The surface covered by this binder was a patchwork of strands and loops, with hydrophobic side chains lying among polar ones. It belonged to a type 4 secretion system PilS N-terminal domain-containing protein from Paraburkholderia.

Here is the target sequence, possibly a single domain of that protein: MSDLHNDLVSLTGRVKGNFSGQYGTVSTQTLIQAGVFKGLGSFTSSGGGETVSVGGGYITVSPTMVHSPNDALQYRLNGLPDSACVPLIAGMQGVSAVVTVNSFIAKSPQLPFTPGNVQCGGDSNIVTFAIL

And here is the starting minibinder, 75 residues long: QRLRVELTESARRLVENVARLLEQIPDAEERELLRRQAANTFRQRLLDEQGIPPSDEQAFDLLTRQVAEYAEAQQ

Here is the predicted structure of the unmutated complex.
């Protein structure tokens, strides 16, 4: 669990180094091809090259908008167990401009981090982090 | 081209939560930015849960309409 937070931080550094602020071409597939997941123990590429497994779920990466089109990376974790959900969000919210948890927005430029909106449950959570 | 779909419960709940947040934001530009930020998550839910692959603008337009409909129904 703590390894996933550290691995996401490492991944972010690798993506920024490989794409130099040009996030419009970022996808899970392009990141797999660039090798940025290699050596990060939380991630296992699955066949087809469109998803990366994380525990019992998966992660995808895409460009997103915080202030203007494609100005941020979005990590989307699907199938995140409850035991990992709150700790990962607590660790990642500081570097994230937008955090969503299931059907809730927990942080955005318009909304300071709101722990009451970290509504994890069902042991299969959908969590997004948008990082400028 | 207007996208018309019946939302899943999770997508509808996202619409409701966004609508409540927007009531707390007086600035129209900031409300639009929040909707655009939320539209990315909304778009992905339409894809994952219903197999509908909207463009970014289609997802934003649908979310905007759904939020307005929710707000109108609360009057």
């Amino acid at each position: 669990m703590s390894d996933l937070h550290n691995d996401l931080v490492s991944l972010t550094g690798r993506v920024k180094g490989n794409f130099s602020g040009q996030y419009g071409t970022v996808s899970t597939q392009t990141l797999i091809q660039a090798g940025v997941f290699k050596g990060l123990g939380s991630f296992t590429s699955s066949g087809g090259g469109e998803t990366v497994s994380v525990g019992g779920g998966y992660i995808t990466v895409s460009p997103t908008m915080v202030h203007s089109p494609n100005d941020a990376l979005q990590y989307r974790l699907n199938g995140l167990p409850d035991s990992a959900c709150v700790p990962l969000i607590a660790g990642m919210q500081g570097v994230s401009a937008v955090v969503t948890v299931n059907s809730f927005i927990a942080k955005s430029p318009q909304l300071p981090f709101t722990p009451g909106n970290v509504q994890c449950g069902g042991d299969s959570n959908i969590v997004t982090f948008a990082i400028l | 081209q207007r996208l018309r779909v019946e939302l899943t419960e999770s997508a509808r709940r996202l619409v409701e939560n966004v609508a409540r947040l927007l009531e707390q934001i007086p600035d129209a530009e900031e409300r639009e930015l929040l909707r655009r930020q939320a539209a990315n998550t909304f778009r992905q839910r339409l894809l994952d849960e219903q197999g509908i692959p909207p463009s970014d603008e289609q997802a934003f337009d649908l979310l905007t309409r759904q939020v307005a409909e929710y707000a109108e129904a609360q009057q």

Nothing was measured: the structures were predicted, and a computer model judged each change in binding from them.

The binder met the target with two helices and the loop between them. Each mutant was compared with its parent, the best design up to that point. As we go, residues numbered below 50 are the binder's, and those above 60 are the target's.

We began in the first helix with N17H. Asn17 hydrogen-bonded to the backbone of the target's Ser103 and rested against Phe104. The predicted effect was neutral, so the parent stayed. His17 kept Phe104, added packing on Ile105 and bonded to that residue's backbone instead, apparently an even trade.

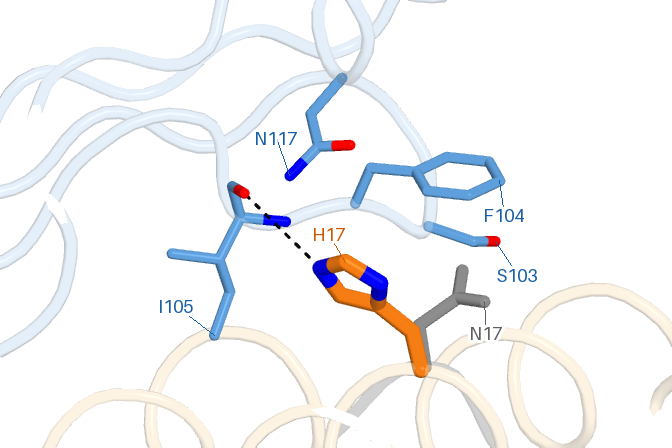
N17H is shown with the old side chain in gray, the new one in orange, and target residues Ser103, Phe104, Ile105 and Asn117 in blue. Each close-up shows one of several predicted models, with close polar atoms joined by dashes; the description keeps to bonds found in a majority of the models.

Next door, V18T replaced a valine that only grazed Ile105. The predicted effect was strongly negative. Threonine grazed Ile105 too, so the contacts did not explain the loss; perhaps its hydroxyl disturbed the binder's own packing.

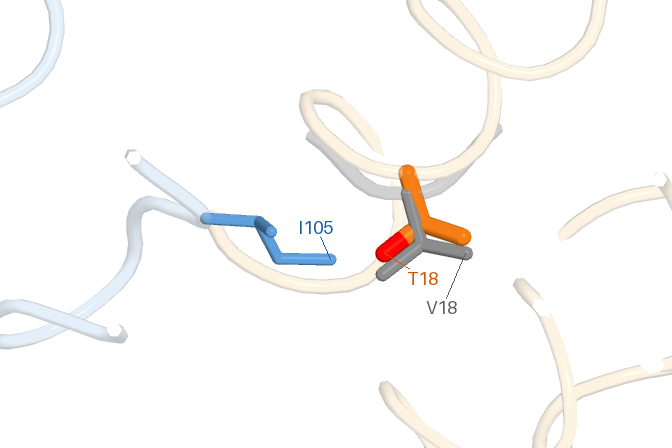
V18T is shown beside the target's Ile105.

Then came R13T, I25H and L34K together. Arg13 brushed Ser103, Ile25 in the loop leaned on Gln110, and Leu34 in the second helix skimmed Ile105, Ser108 and Gln110. This had a large negative predicted effect, and the mutant could not be placed reliably. Losing two hydrophobic side chains may have mattered, but no substitution could be singled out.

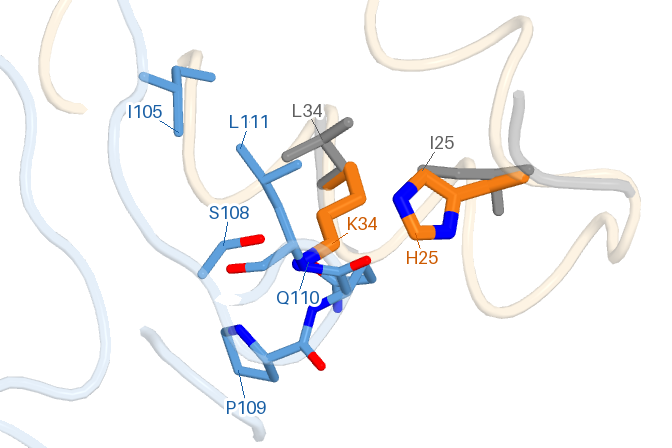
L34K and I25H are overlaid on the parent's pose, near target residues Ile105, Gln110 and Leu111.

L33W enlarged a second-helix leucine that lightly touched Met65, Val66, His67 and Gln110. The prediction was sharply negative. No dependable pose emerged, possibly because tryptophan needed more room than those target loops allowed.

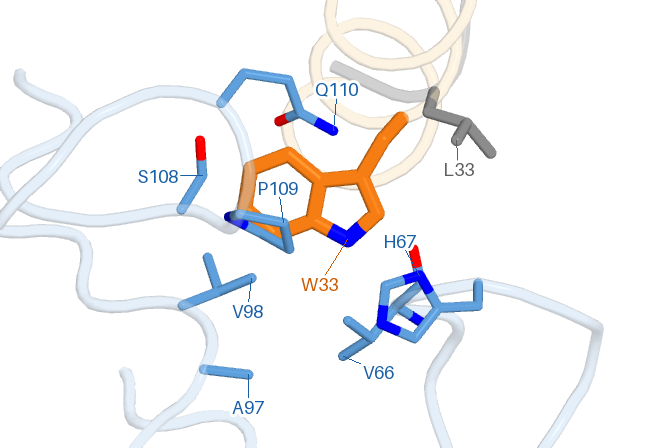
L33W is overlaid on the parent's pose, among target residues Val66, His67, Val98 and Gln110.

Along the same helix we had R36V, T41D and Q44W. Arg36 lay against Met65, Thr41 just reached Thr100 and Thr128, and Gln44 rested on Arg76. Their combined predicted effect was strongly negative, and the binding arrangement became uncertain. A partly buried aspartate or a crowded tryptophan could have contributed.

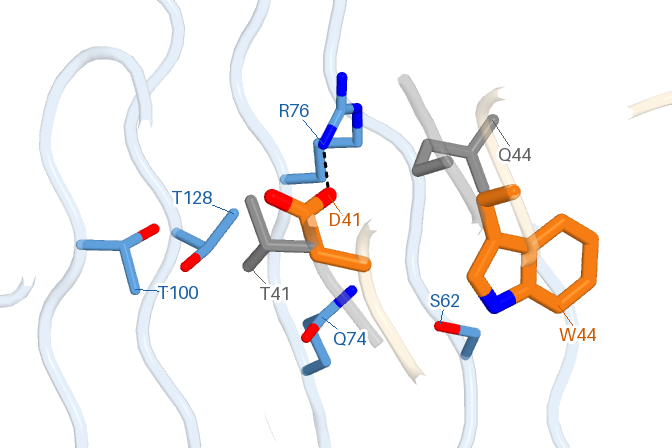
T41D and Q44W appear with target residues Gln74, Arg76, Thr100 and Thr128.

Another mutant combined Q37Y, N40L and Q44E. Gln37 bonded to the Val66 backbone and touched Val98, Asn40 bonded to Gln74, and Gln44 contacted Arg76. Here too the predicted effect was heavily negative, with no trustworthy placement. Replacing two hydrogen-bonding amides at once was a plausible cause.

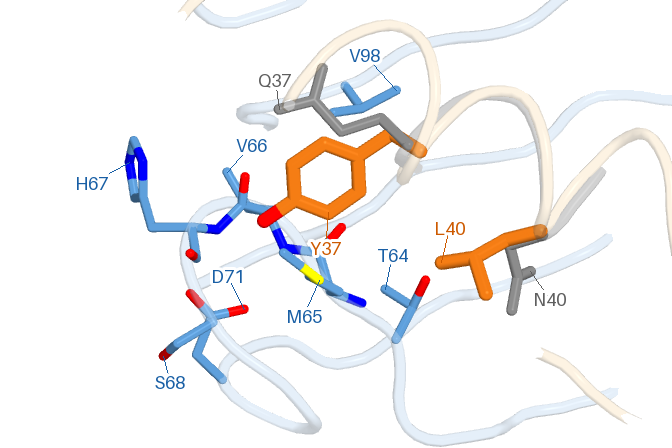
Q37Y and N40L are overlaid on the parent's pose, by target residues Thr64, Met65, Val66 and Val98.

R45M changed a second-helix arginine that lay against Asn102 and bonded to its backbone. The predicted effect was positive, and this mutant became the parent. Met45 settled against Ser103, while Gln37 gained packing on Val66 and Pro109. An uncharged, flexible side chain may have let the helix seat better.

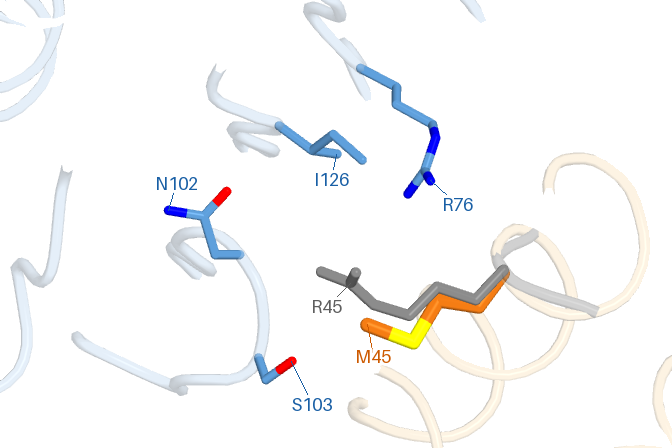
R45M is shown with target residues Arg76, Asn102, Ser103 and Ile126.

On that parent, Q37I replaced the glutamine that bonded to the Val66 backbone and contacted Val66, Val98 and Pro109. The prediction hardly moved, and the substitution was not kept. Ile37 retained both valines without the bond. Meanwhile Ile25 gained Leu111 and Asn17 moved its bond from Ser103 to Ile105, shifts that may have compensated.

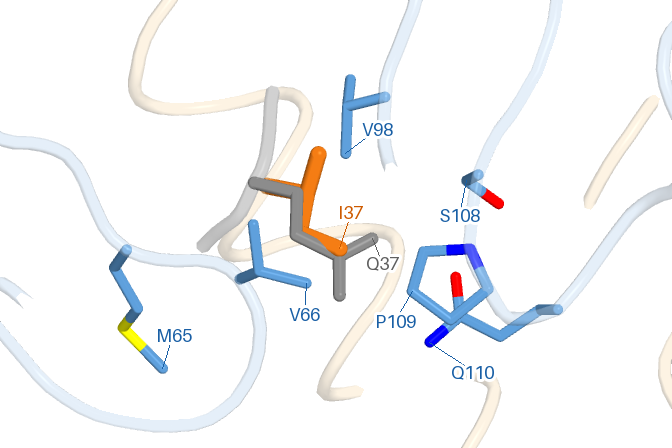
Q37I appears among target residues Val66, Val98 and Pro109.

L34Y, Q37V and M45Q followed as a group. Leu34 had skimmed Ile105, Ser108 and Gln110, Gln37 had held Val66, Val98 and Pro109, and Met45 had covered Ser103. The predicted effect was very negative. With no reliable pose to inspect, crowding by tyrosine and loss of the glutamine's bond remained guesses.

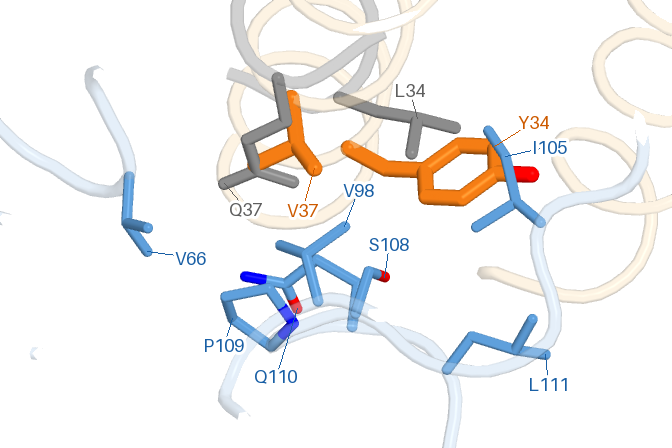
Q37V and L34Y are shown with target residues Val66, Val98, Ile105 and Gln110.

N17H then returned, now alongside Met45, again replacing the asparagine that bonded to Ser103 and touched Phe104. This time the predicted effect was negative. Histidine made the same contacts as before, but Gln37 lost Pro109, hinting that the fit of one helix depended on the other.

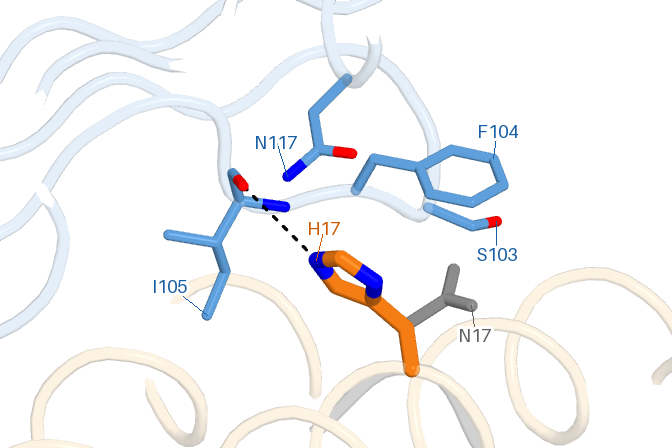
N17H is shown beside target residues Ser103, Phe104 and Ile105.

L34I moved a branch point in the leucine at the fringe of Ile105, Ser108 and Gln110. A large negative effect was predicted. Ile34 pressed on Gln110, but Ile25 lost its contact there, Glu30 lost its hydrogen bond to it, and Gln37 lost packing on Val66. One new contact seemed to have unsettled its neighbors.

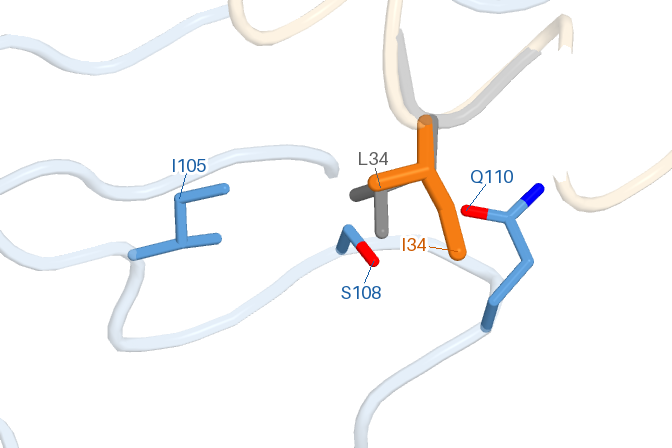
L34I appears with target residues Ile105, Ser108 and Gln110.

Q37V, now alone, shortened the glutamine that reached Val66, Val98 and Pro109. Its predicted effect was negative. Val37 kept only Val98, and Leu34 took over from Ile25 against Gln110. Valine probably lacked the reach that had let isoleucine offset the missing hydrogen bond.

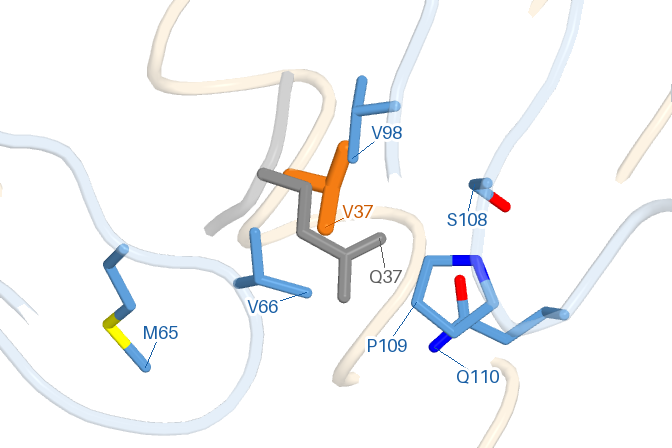
Q37V is shown near target residues Val66, Val98 and Pro109.

Back in the first helix, L21M altered the leucine nestled against Ile105 and Leu111. The prediction came out negative. Methionine touched the same pair, so the contacts gave no explanation, though branched leucine may have fitted more snugly.

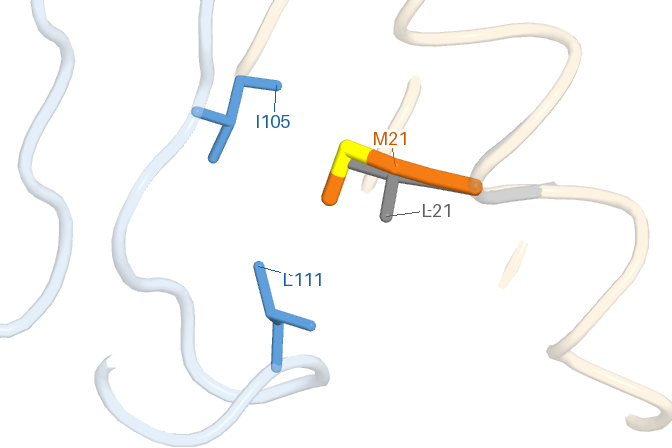
L21M is shown against the target's Ile105 and Leu111.

The next mutant carried N17H, D27S and Q44D. Asn17 engaged Ser103 and Phe104, Asp27 in the loop had no lasting target contact, and Gln44 rested on Arg76. The predicted effect was positive, and all three passed into the new parent. His17 again packed on Phe104 and Ile105 and bonded to the Ile105 backbone, while Ser27 found no steady partner. Asp44 stayed against Arg76, adding a salt bridge to it and a hydrogen bond to Gln74. That charge pairing was an attractive explanation, since histidine alone had not helped, but Q44D was never tested separately.

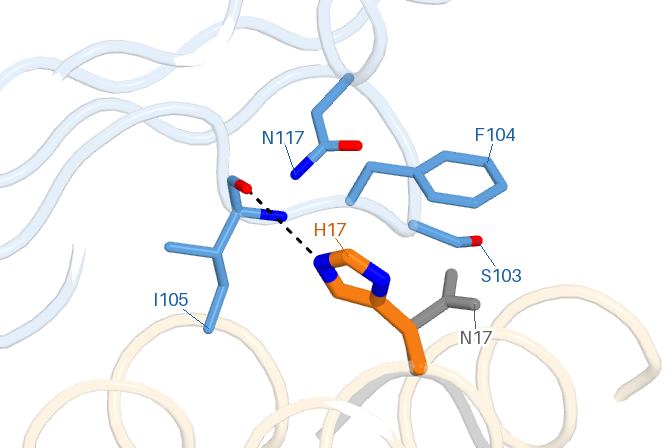
The N17H substitution of this mutant appears with target residues Ser103, Phe104 and Ile105.

E30F replaced a second-helix glutamate that both touched and hydrogen-bonded to Gln110. The predicted effect was negligible, and the parent stood. Phe30 lay against Gln110 without the bond, and Ile25 lost its contact there, suggesting that the ring's packing roughly covered the losses.

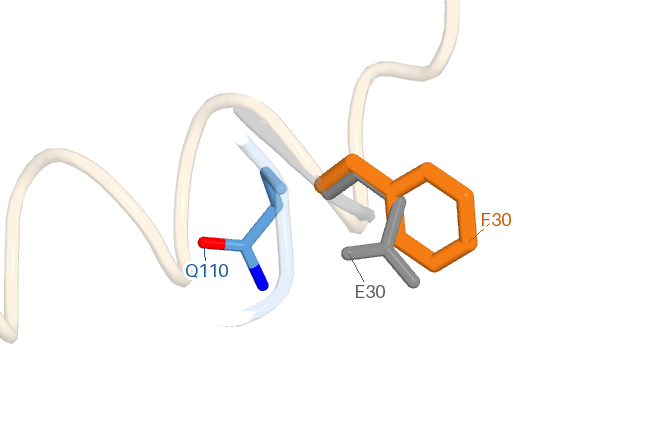
E30F is shown beside the target's Gln110.

H17V, L21W and T41Y spanned both helices. His17 had held Phe104 and Ile105, Leu21 had covered Ile105 and Leu111, and Thr41 had brushed Thr100, Asn102 and Thr128. Together they gave a strongly negative predicted effect and no convincing pose. Two large rings may have overfilled the interface, although the histidine's bond was also removed.

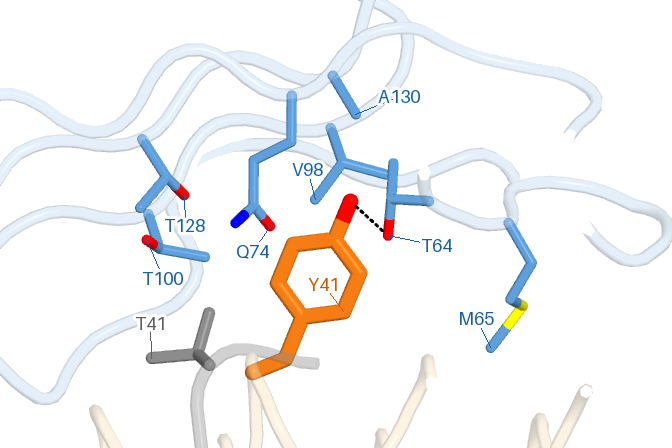
T41Y appears among target residues Gln74, Val98, Thr100 and Thr128.

With R13I, Q37I and M45Q, the outgoing residues were Arg13, which grazed Ser103, Gln37, which bonded to Val66 and packed on it and Val98, and Met45, which lay on Ser103. The predicted effect was negative. Ile13 contacted Ser103 and Phe104, Ile37 kept only Val98, Gln45 bonded to Ser103, and Leu34 gained Gln110. However, Asp44 lost its bond to Gln74 and Asp48 lost its salt bridge to Arg76, which may have outweighed the gains.

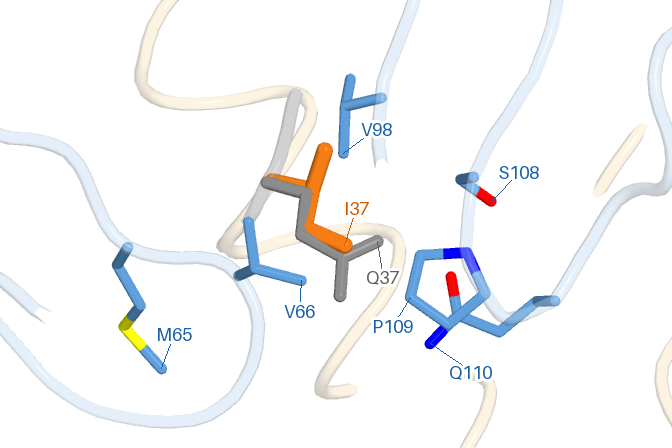
The Q37I substitution of this mutant is shown with target residues Val66, Val98 and Pro109.

So the best design carried N17H, D27S, Q44D and R45M. Their predicted effect relative to the start was strongly positive, and the interface was modelled with confidence.

Here is its sequence: QRLRVELTESARRLVEHVARLLEQIPSAEERELLRRQAANTFRDMLLDEQGIPPSDEQAFDLLTRQVAEYAEAQQ

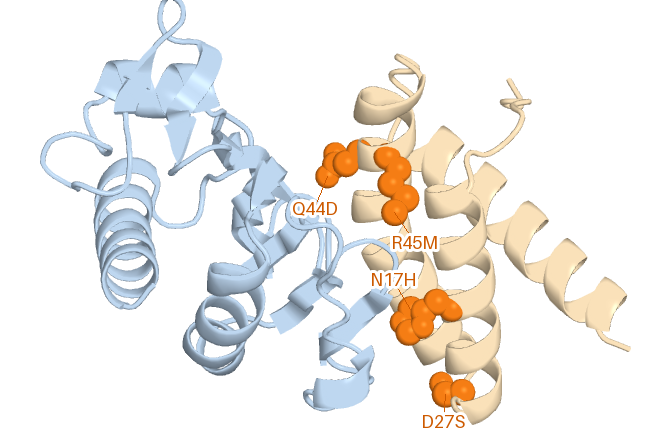
The final complex shows the target in pale blue and the binder in pale orange, with orange spheres for side chains that differ from the start.

What, then, did this target want? Along the first helix, the predictions favored Ser10 and Leu14 against the target's Ser103, and leucine at 21 against Ile105 and Leu111. Position 17 suited a side chain that could both pack and bond to the target's backbone, though histidine was part of a gain only in combination.

Along the second helix, they favored aspartates at 44 and 48 facing Arg76, and methionine over arginine at 45. Arg36, Gln37 and Asn40 held the target's stretch from Thr64 to Val66, with isoleucine tolerated at 37 as a lone substitution and valine disfavored. Ile25 and Glu30 covered Gln110, where phenylalanine at 30 did about as well.

Finally, the predictions favored leaving Val18, Leu33 and Leu34 alone, and went against the combinations that put large rings at 21, 37, 41 or 44. Some of the largest predicted losses came from changing residues that had scarcely touched the target.